The carrier domain of NorC, a protein of the spectinabilin polyketide synthase system of Streptomyces orinoci, poses a mixed chemical problem. The site considered here spans helices and an adjoining loop, where positively charged arginines lie among small side chains, exposed backbone groups and patches of nonpolar surface. The binder is an antibody Fv.

Target sequence: LPESERERAVLHTVCEQAAVVLNLTSAADLDTGKAFTDLGFVSMTAMELRNRLATATGIRLTPTAAFDHPTPEKLAAHLLSRL

Starting design: VH: EVQLVESGGGLVQPGGSLRLSCAASGFTFSDYLMNWVRQAPGKGLEWVGEIYNKLQSYTTHYAESVKGRFTISRDDSKNSLYLQMNSLKTEDTAVYYCARVVWEQANNDLAAPSLDPWGQGTTVTVSS VL: DIVMTQTPLSLSVTPGQPASISCKSSQSLLDEDGGYNLNWVLQKPGQSPQRLIYEASTRASGVPDRFSGSGSGTDFTLKISRVEAEDVGVYYCMQMLDNPTFGQGTKLEIK

The predicted pose of the binder on its target:
Amino acid sequence: LPESERERAVLHTVCEQAAVVLNLTSAADLDTGKAFTDLGFVSMTAMELRNRLATATGIRLTPTAAFDHPTPEKLAAHLLSRL
Amino acid sequence: EVQLVESGGGLVQPGGSLRLSCAASGFTFSDYLMNWVRQAPGKGLEWVGEIYNKLQSYTTHYAESVKGRFTISRDDSKNSLYLQMNSLKTEDTAVYYCARVVWEQANNDLAAPSLDPWGQGTTVTVSS
Amino acid sequence: DIVMTQTPLSLSVTPGQPASISCKSSQSLLDEDGGYNLNWVLQKPGQSPQRLIYEASTRASGVPDRFSGSGSGTDFTLKISRVEAEDVGVYYCMQMLDNPTFGQGTKLEIK
């Protein structure tokens, strides 16, 4: 995939998994620049997001990944850098 | 709930071809990396190959023993994994399993990989 | 490929007694993130393989606490504190650091 399409695909994956964890019907309206804590994540749901993203990417993520990379955009950039 | 079911096994002559299928249900198949593992009669488990998801461009890797003869593919719209086996040899006789790769929290707090679940297997016999 | 070597290849154990299985890898399984990616898989007679332990020591859901895994680097051990009849089968270690490879298997039987 072209790099710009890869960036979009990784961000889309982060948003889709975040929506699943929060029991949202759609990822489309998530603000990708907003902190996960402001999107409604707490320690337990951030851990679940970490597990889902590790499964989808094969990247070992720390338990605090969604706090260390605190927005969907930042977490996607981190994932992309390791792919 | 989460289930993998292999099919397509059978008797085939050396040099022949066979295509195996693995039907997935109970999870979002398109998110997962998938593996094929085989077991010859009376022998241990042998990894055959893997296929990545769309995010990783459906990249495949193969055990040296099957490279160039076997091709793994998937159709995410059908929740299906495939193994195309060409130029079959008698040593390819085995039960073939599909298995899903998951990453989950481990005791060291890291996400760690494993294979869960495994399918029930489908038997391939390569004989004259 | 990373070669996984199990010992013993066969065990015959009196019910209620402990069992221990060793798995050695041809190179360290420690990755850059501090993980090992070492799995134990059980295949009961007539059944498909099932996950038992992952990341060297973490029991999969539903696995009794009499099963424990330990080890680091190249040396890993699976222990069963008190063997029961349902534990019969073949135990495999498997690494997922690189292309997965399995040990030869250890067949556990009841004496």

All structures and outcomes are computed rather than measured, with each effect obtained by comparing predicted interfaces. Binder residues carry H: or L: for the heavy or light chain, target residues have no prefix, and numbering is sequential along each chain. Each mutant is made from and compared with the current lead, initially the starting design.

The H:A111K mutant should bind the target far less avidly than the current lead. H:Ala111, in CDR-H3, rests against Arg50 and hydrogen-bonds through its backbone to Arg60. With lysine, no reliable binding mode emerges, plausibly because a long cationic side chain fits poorly near two arginines.

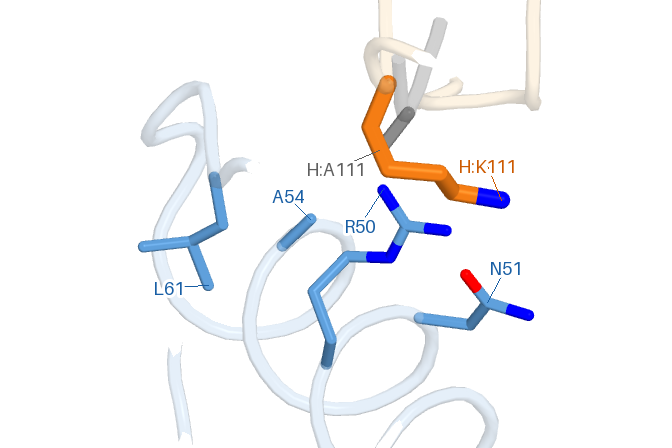
H:A111K is shown with Arg50, Asn51, Ala54 and Leu61, with the old side chain gray, the new one orange and target residues blue. The close-ups each come from a single predicted structure, whose polar contacts are dashed; the description keeps to bonds found in a majority of the models.

Once H:L55V is in the sequence, affinity is predicted to be lower. H:Leu55, in CDR-H2, covers a largely nonpolar helical patch formed by Ala9, Val10 and Thr13. Valine only grazes these residues, which suggests that it is too short to fill the space.

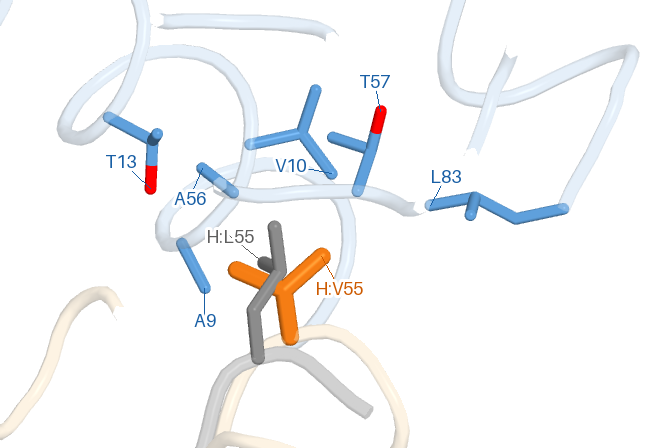
H:L55V is shown with Ala9, Val10, Thr13 and Leu83.

The model suggests that H:D31E leaves affinity about where it was. H:Asp31, in CDR-H1, hydrogen-bonds to Gln17, and glutamate does the same. The extra methylene appears to be accommodated without benefit, and the lead keeps aspartate.

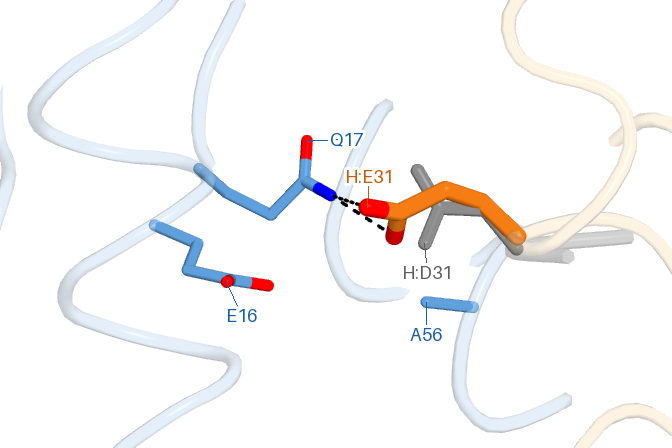
H:D31E is shown with Glu16, Gln17 and Ala56.

H:L110I is likely a setback. In CDR-H3, H:Leu110 lies against Arg60, whereas isoleucine contacts Thr62. L:Asn37 loses its hydrogen bond to Arg60 and H:Leu55 loses contact with Thr13, although L:Asp31 gains packing against Arg60. The salt bridge to Arg82 passes from L:Asp33 to L:Glu32. Branching nearer the backbone may disturb the fit around Arg60.

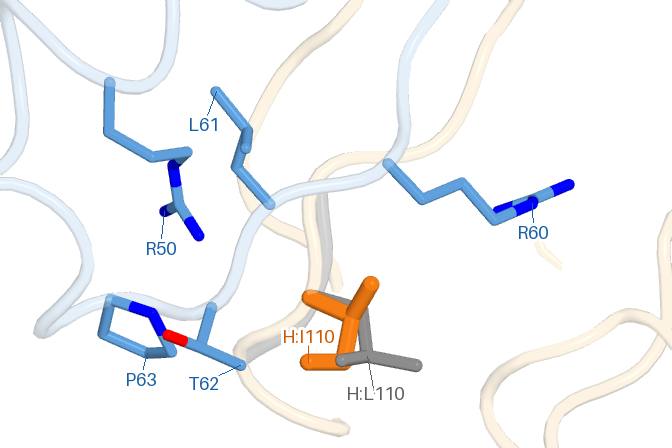
H:L110I is shown with Arg50, Arg60, Thr62 and Pro63.

With L:D31R swapped in, the Fv is expected to be a much weaker binder. L:Asp31, in CDR-L1, forms a salt bridge with Arg60, and the mutant cannot be placed on the target with confidence. Reversing the charge probably turns that attraction into repulsion.

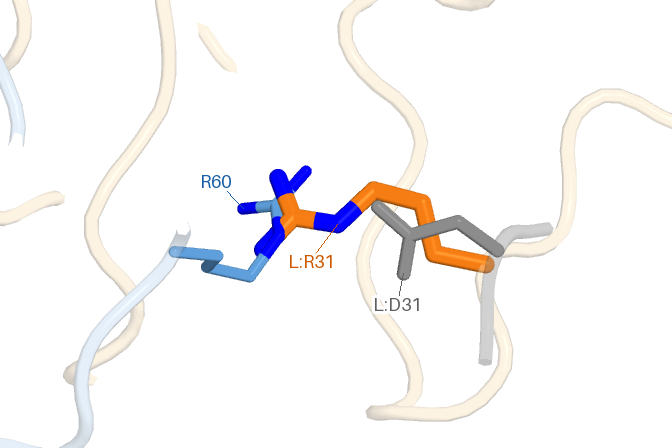
L:D31R is laid onto the earlier design's pose beside Arg60.

The mutant combining H:E104D, H:A111T and L:G35V should bind far less avidly than the current lead. Beforehand, H:Glu104 in CDR-H3 brushes Asn51, H:Ala111 engages Arg50 and Arg60, and L:Gly35 in CDR-L1 lightly contacts Arg60. No dependable complex is obtained afterward. Valine may crowd Arg60, but this mutant cannot separate the three effects.

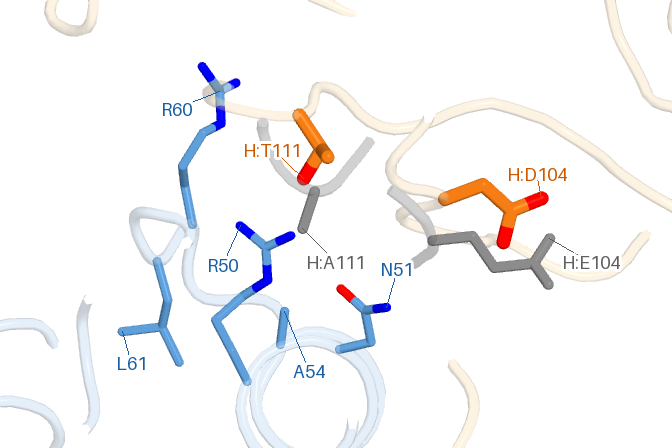
H:A111T and H:E104D are shown with Arg50, Asn51, Ala54 and Arg60.

Once H:Q56R is in the sequence, affinity is predicted to be higher. This CDR-H2 position keeps its hydrogen bond to the Thr57 backbone and now also packs against Thr57 and Leu83. Arginine's longer chain apparently supplies contact surface while preserving the polar link. Elsewhere, H:Trp103 gains contact with Ile59, and L:Glu55 loses its salt bridge to Arg60. The mutant becomes the current lead.

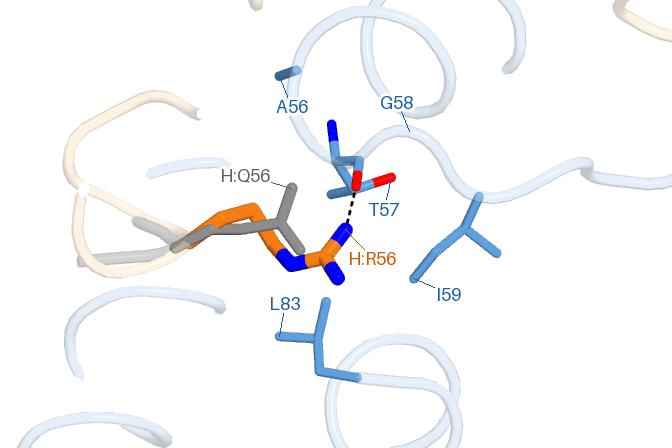
H:Q56R is shown with Thr57, Ile59 and Leu83.

The model suggests that H:L33F leaves affinity much higher than before. H:Leu33, in CDR-H1, only skims Thr55, Ala56 and Gly58, whereas phenylalanine settles onto Thr57 and Gly58. A flat ring probably suits the backbone that glycine leaves exposed. The salt bridge from L:Glu55 to Arg60 returns, while the packing of H:Arg56 on Thr57 and of H:Trp103 on Ile59 is lost. H:L33F is carried forward with H:Q56R.

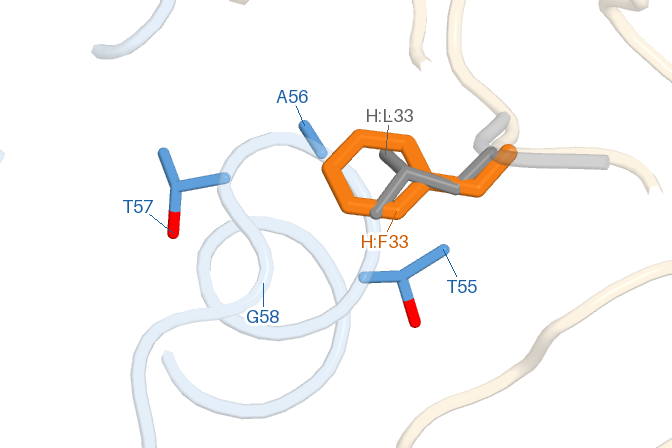
H:L33F is shown with Thr55, Ala56, Thr57 and Gly58.

The combination of H:D31I, L:D33E and L:E55L is likely a large setback. Isoleucine cannot keep the hydrogen bond to Gln17. L:Glu33, in CDR-L1, stays against Arg60 but lacks the salt bridge to Arg82, and L:Leu55, in CDR-L2, gives up the one to Arg60 without finding a stable contact. H:Leu110 also parts from Arg60. The polar losses may outweigh the packing gained elsewhere, although no single replacement can be blamed.

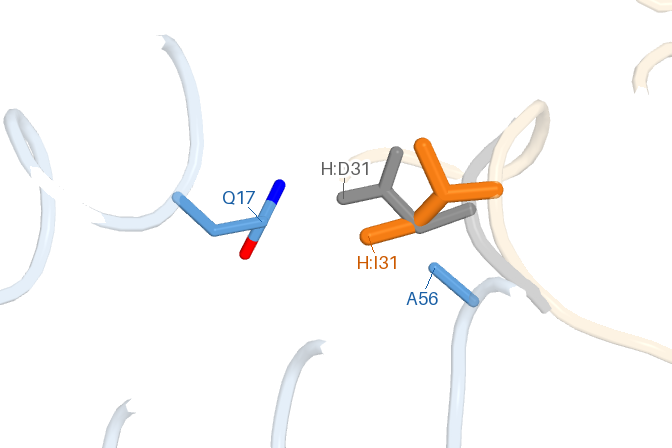
H:D31I is shown with Gln17 and Ala56.

With H:A111T swapped in alone, the Fv is expected to bind much like the current lead. Threonine keeps the Arg50 and Arg60 contacts, adds packing against Ala54 and hydrogen-bonds to the Leu61 backbone. Nearby, H:Trp103 reaches Ile59, and H:Gln105 trades Met47 for a hydrogen bond to Arg50. The contacts do not explain why no gain follows, and alanine stays. Tolerance of threonine here points to H:E104D or L:G35V in the earlier triple mutant, though the lead has since changed.

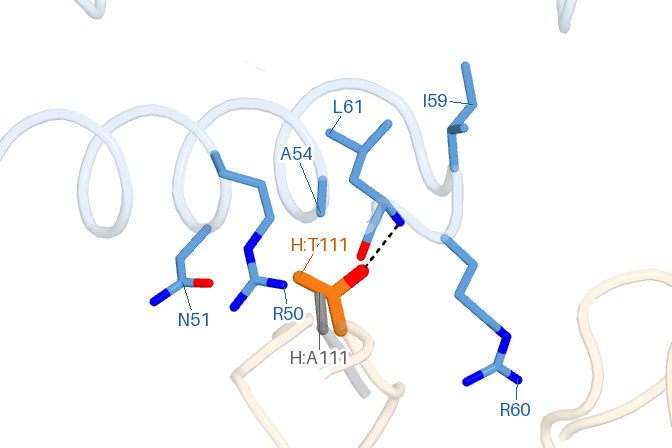
H:A111T is shown with Arg50, Ala54, Arg60 and Leu61.

The mutant carrying H:L55F, H:L110K and L:D33S should bind far less avidly than the current lead. H:Phe55 exchanges Ala9 for Thr57 and Leu83, and H:Lys110 contacts Thr62 instead of Arg60. L:Ser33 remains against Arg60, while L:Glu32 takes over the salt bridge to Arg82. As with H:L110I, L:Asn37 loses its hydrogen bond to Arg60, which casts suspicion on the removal of H:Leu110 without isolating it.

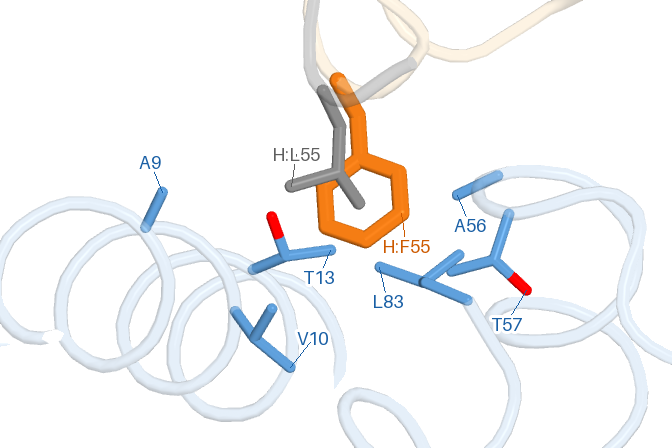
H:L55F is shown with Ala9, Val10, Thr13, Thr57 and Leu83.

Once H:F33L, H:R56Q and H:S57G are in the sequence, affinity is predicted to be much lower. The ring against Thr57 and Gly58 gives way to a leucine that merely brushes Thr55. H:Gln56 holds Thr57 but not Leu83, and neither H:Ser57 nor H:Gly57, in CDR-H2, makes a lasting contact. Undoing two favorable replacements probably accounts for the decline, leaving the effect of glycine unknown.

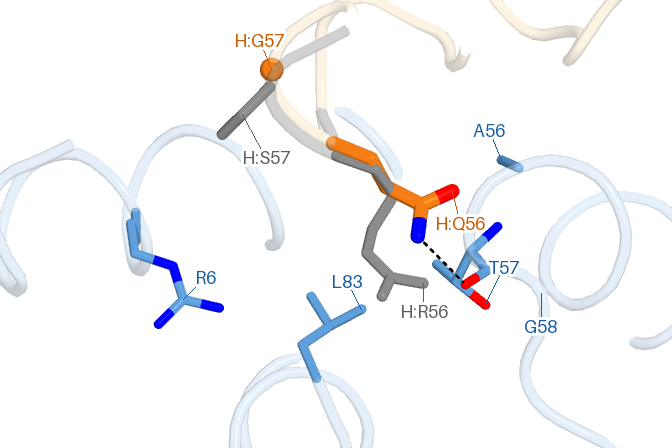
H:R56Q and H:S57G are shown with Arg6, Thr57, Gly58 and Leu83.

The model suggests that H:D31Q, H:F33S and H:N53Y together leave affinity far lower than before. In the lead, H:Asp31 bonds to Gln17, H:Phe33 covers Thr57 and Gly58, and H:Asn53 in CDR-H2 hydrogen-bonds to the Ala56 backbone. The mutant has no well-defined placement. Loss of the ring and crowding by tyrosine are both plausible causes.

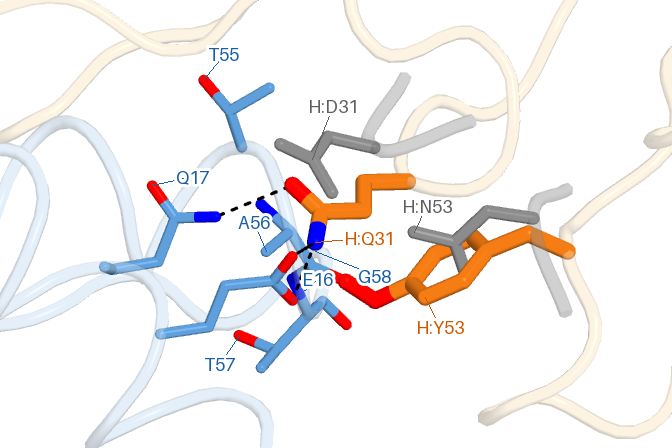
H:D31Q and H:N53Y are shown with Gln17, Ala56, Thr57 and Gly58.

L:G35R is likely a severe setback. L:Gly35 sits at the edge of Arg60, and with arginine in its place no trustworthy complex is predicted. Charge repulsion may contribute, while a need for glycine's small size or backbone flexibility would also fit the earlier mutant containing L:G35V.

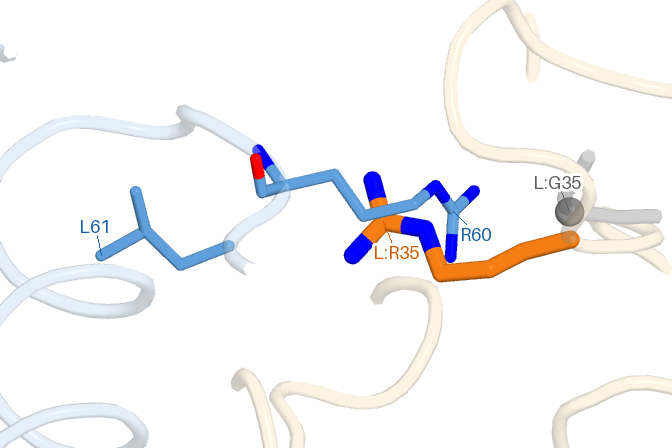
L:G35R is laid onto the earlier design's pose beside Arg60 and Leu61.

With H:Y52K, H:D109G and L:D33S swapped in, the Fv is expected to be a stronger binder. Neither H:Tyr52 nor H:Lys52, in CDR-H2, contacts the target consistently. H:Gly109, in CDR-H3, keeps the backbone hydrogen bond to Arg50 but loses Pro63. L:Ser33 stays against Arg60 without the salt bridge to Arg82, and H:Trp103 regains Ile59. These contacts do not readily explain the gain. Glycine might let CDR-H3 settle more comfortably, but the credit belongs to the set, and all three are carried forward.

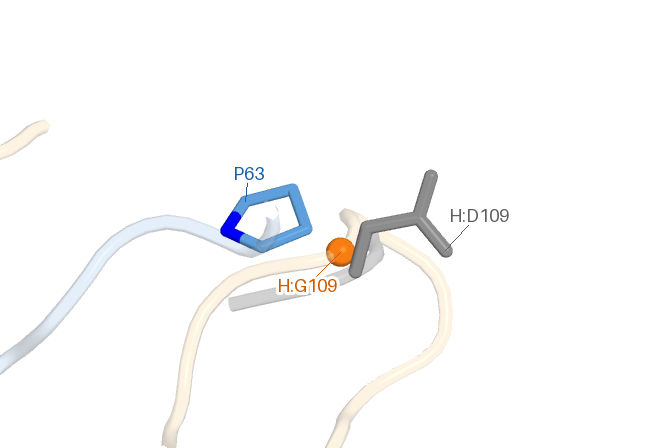
H:D109G is shown with Pro63.

The best design overall thus carries H:L33F, H:Y52K, H:Q56R, H:D109G and L:D33S. Its interface is modelled with confidence, and it is predicted to bind far more strongly than the starting design.

Final design: VH: EVQLVESGGGLVQPGGSLRLSCAASGFTFSDYFMNWVRQAPGKGLEWVGEIKNKLRSYTTHYAESVKGRFTISRDDSKNSLYLQMNSLKTEDTAVYYCARVVWEQANNGLAAPSLDPWGQGTTVTVSS VL: DIVMTQTPLSLSVTPGQPASISCKSSQSLLDESGGYNLNWVLQKPGQSPQRLIYEASTRASGVPDRFSGSGSGTDFTLKISRVEAEDVGVYYCMQMLDNPTFGQGTKLEIK

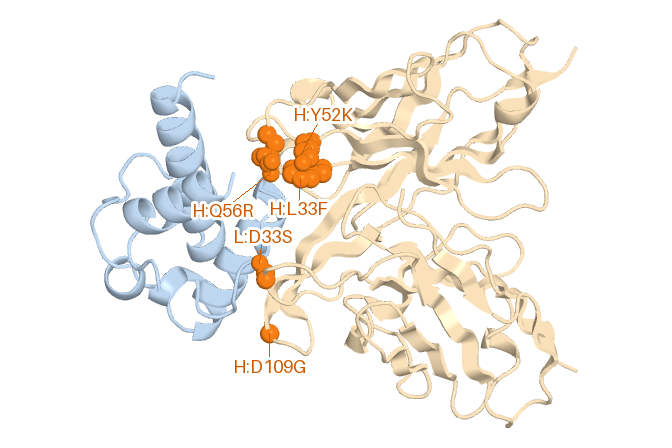
The final complex is shown with the target pale blue, the binder pale orange and the side chains that differ from the start as orange spheres.

Against this target, the predictions favor a binder that encloses Arg60, using carboxylates at L:Asp31 and L:Glu55, hydrogen bonds from L:Asn37 and the H:Ala111 backbone, and packing from H:Trp103 and H:Leu110. The salt bridge to Arg82 appears dispensable. Along the neighboring surface, they favor an aromatic ring at H:Phe33 over Thr57 and Gly58, a long hydrogen-bond donor at H:Arg56 that also reaches Leu83, and the full length of H:Leu55 on the nonpolar helical patch. H:Asn53 keeps its bond to the Ala56 backbone, either acidic residue serves opposite Gln17, and H:Ala111 can give way to threonine.

The predictions disfavor positive side chains in place of H:Ala111, L:Asp31 or L:Gly35, all close to Arg60. They also disfavor the beta-branched substitutes tried for H:Leu55 and H:Leu110, and combinations that remove several polar contacts at once.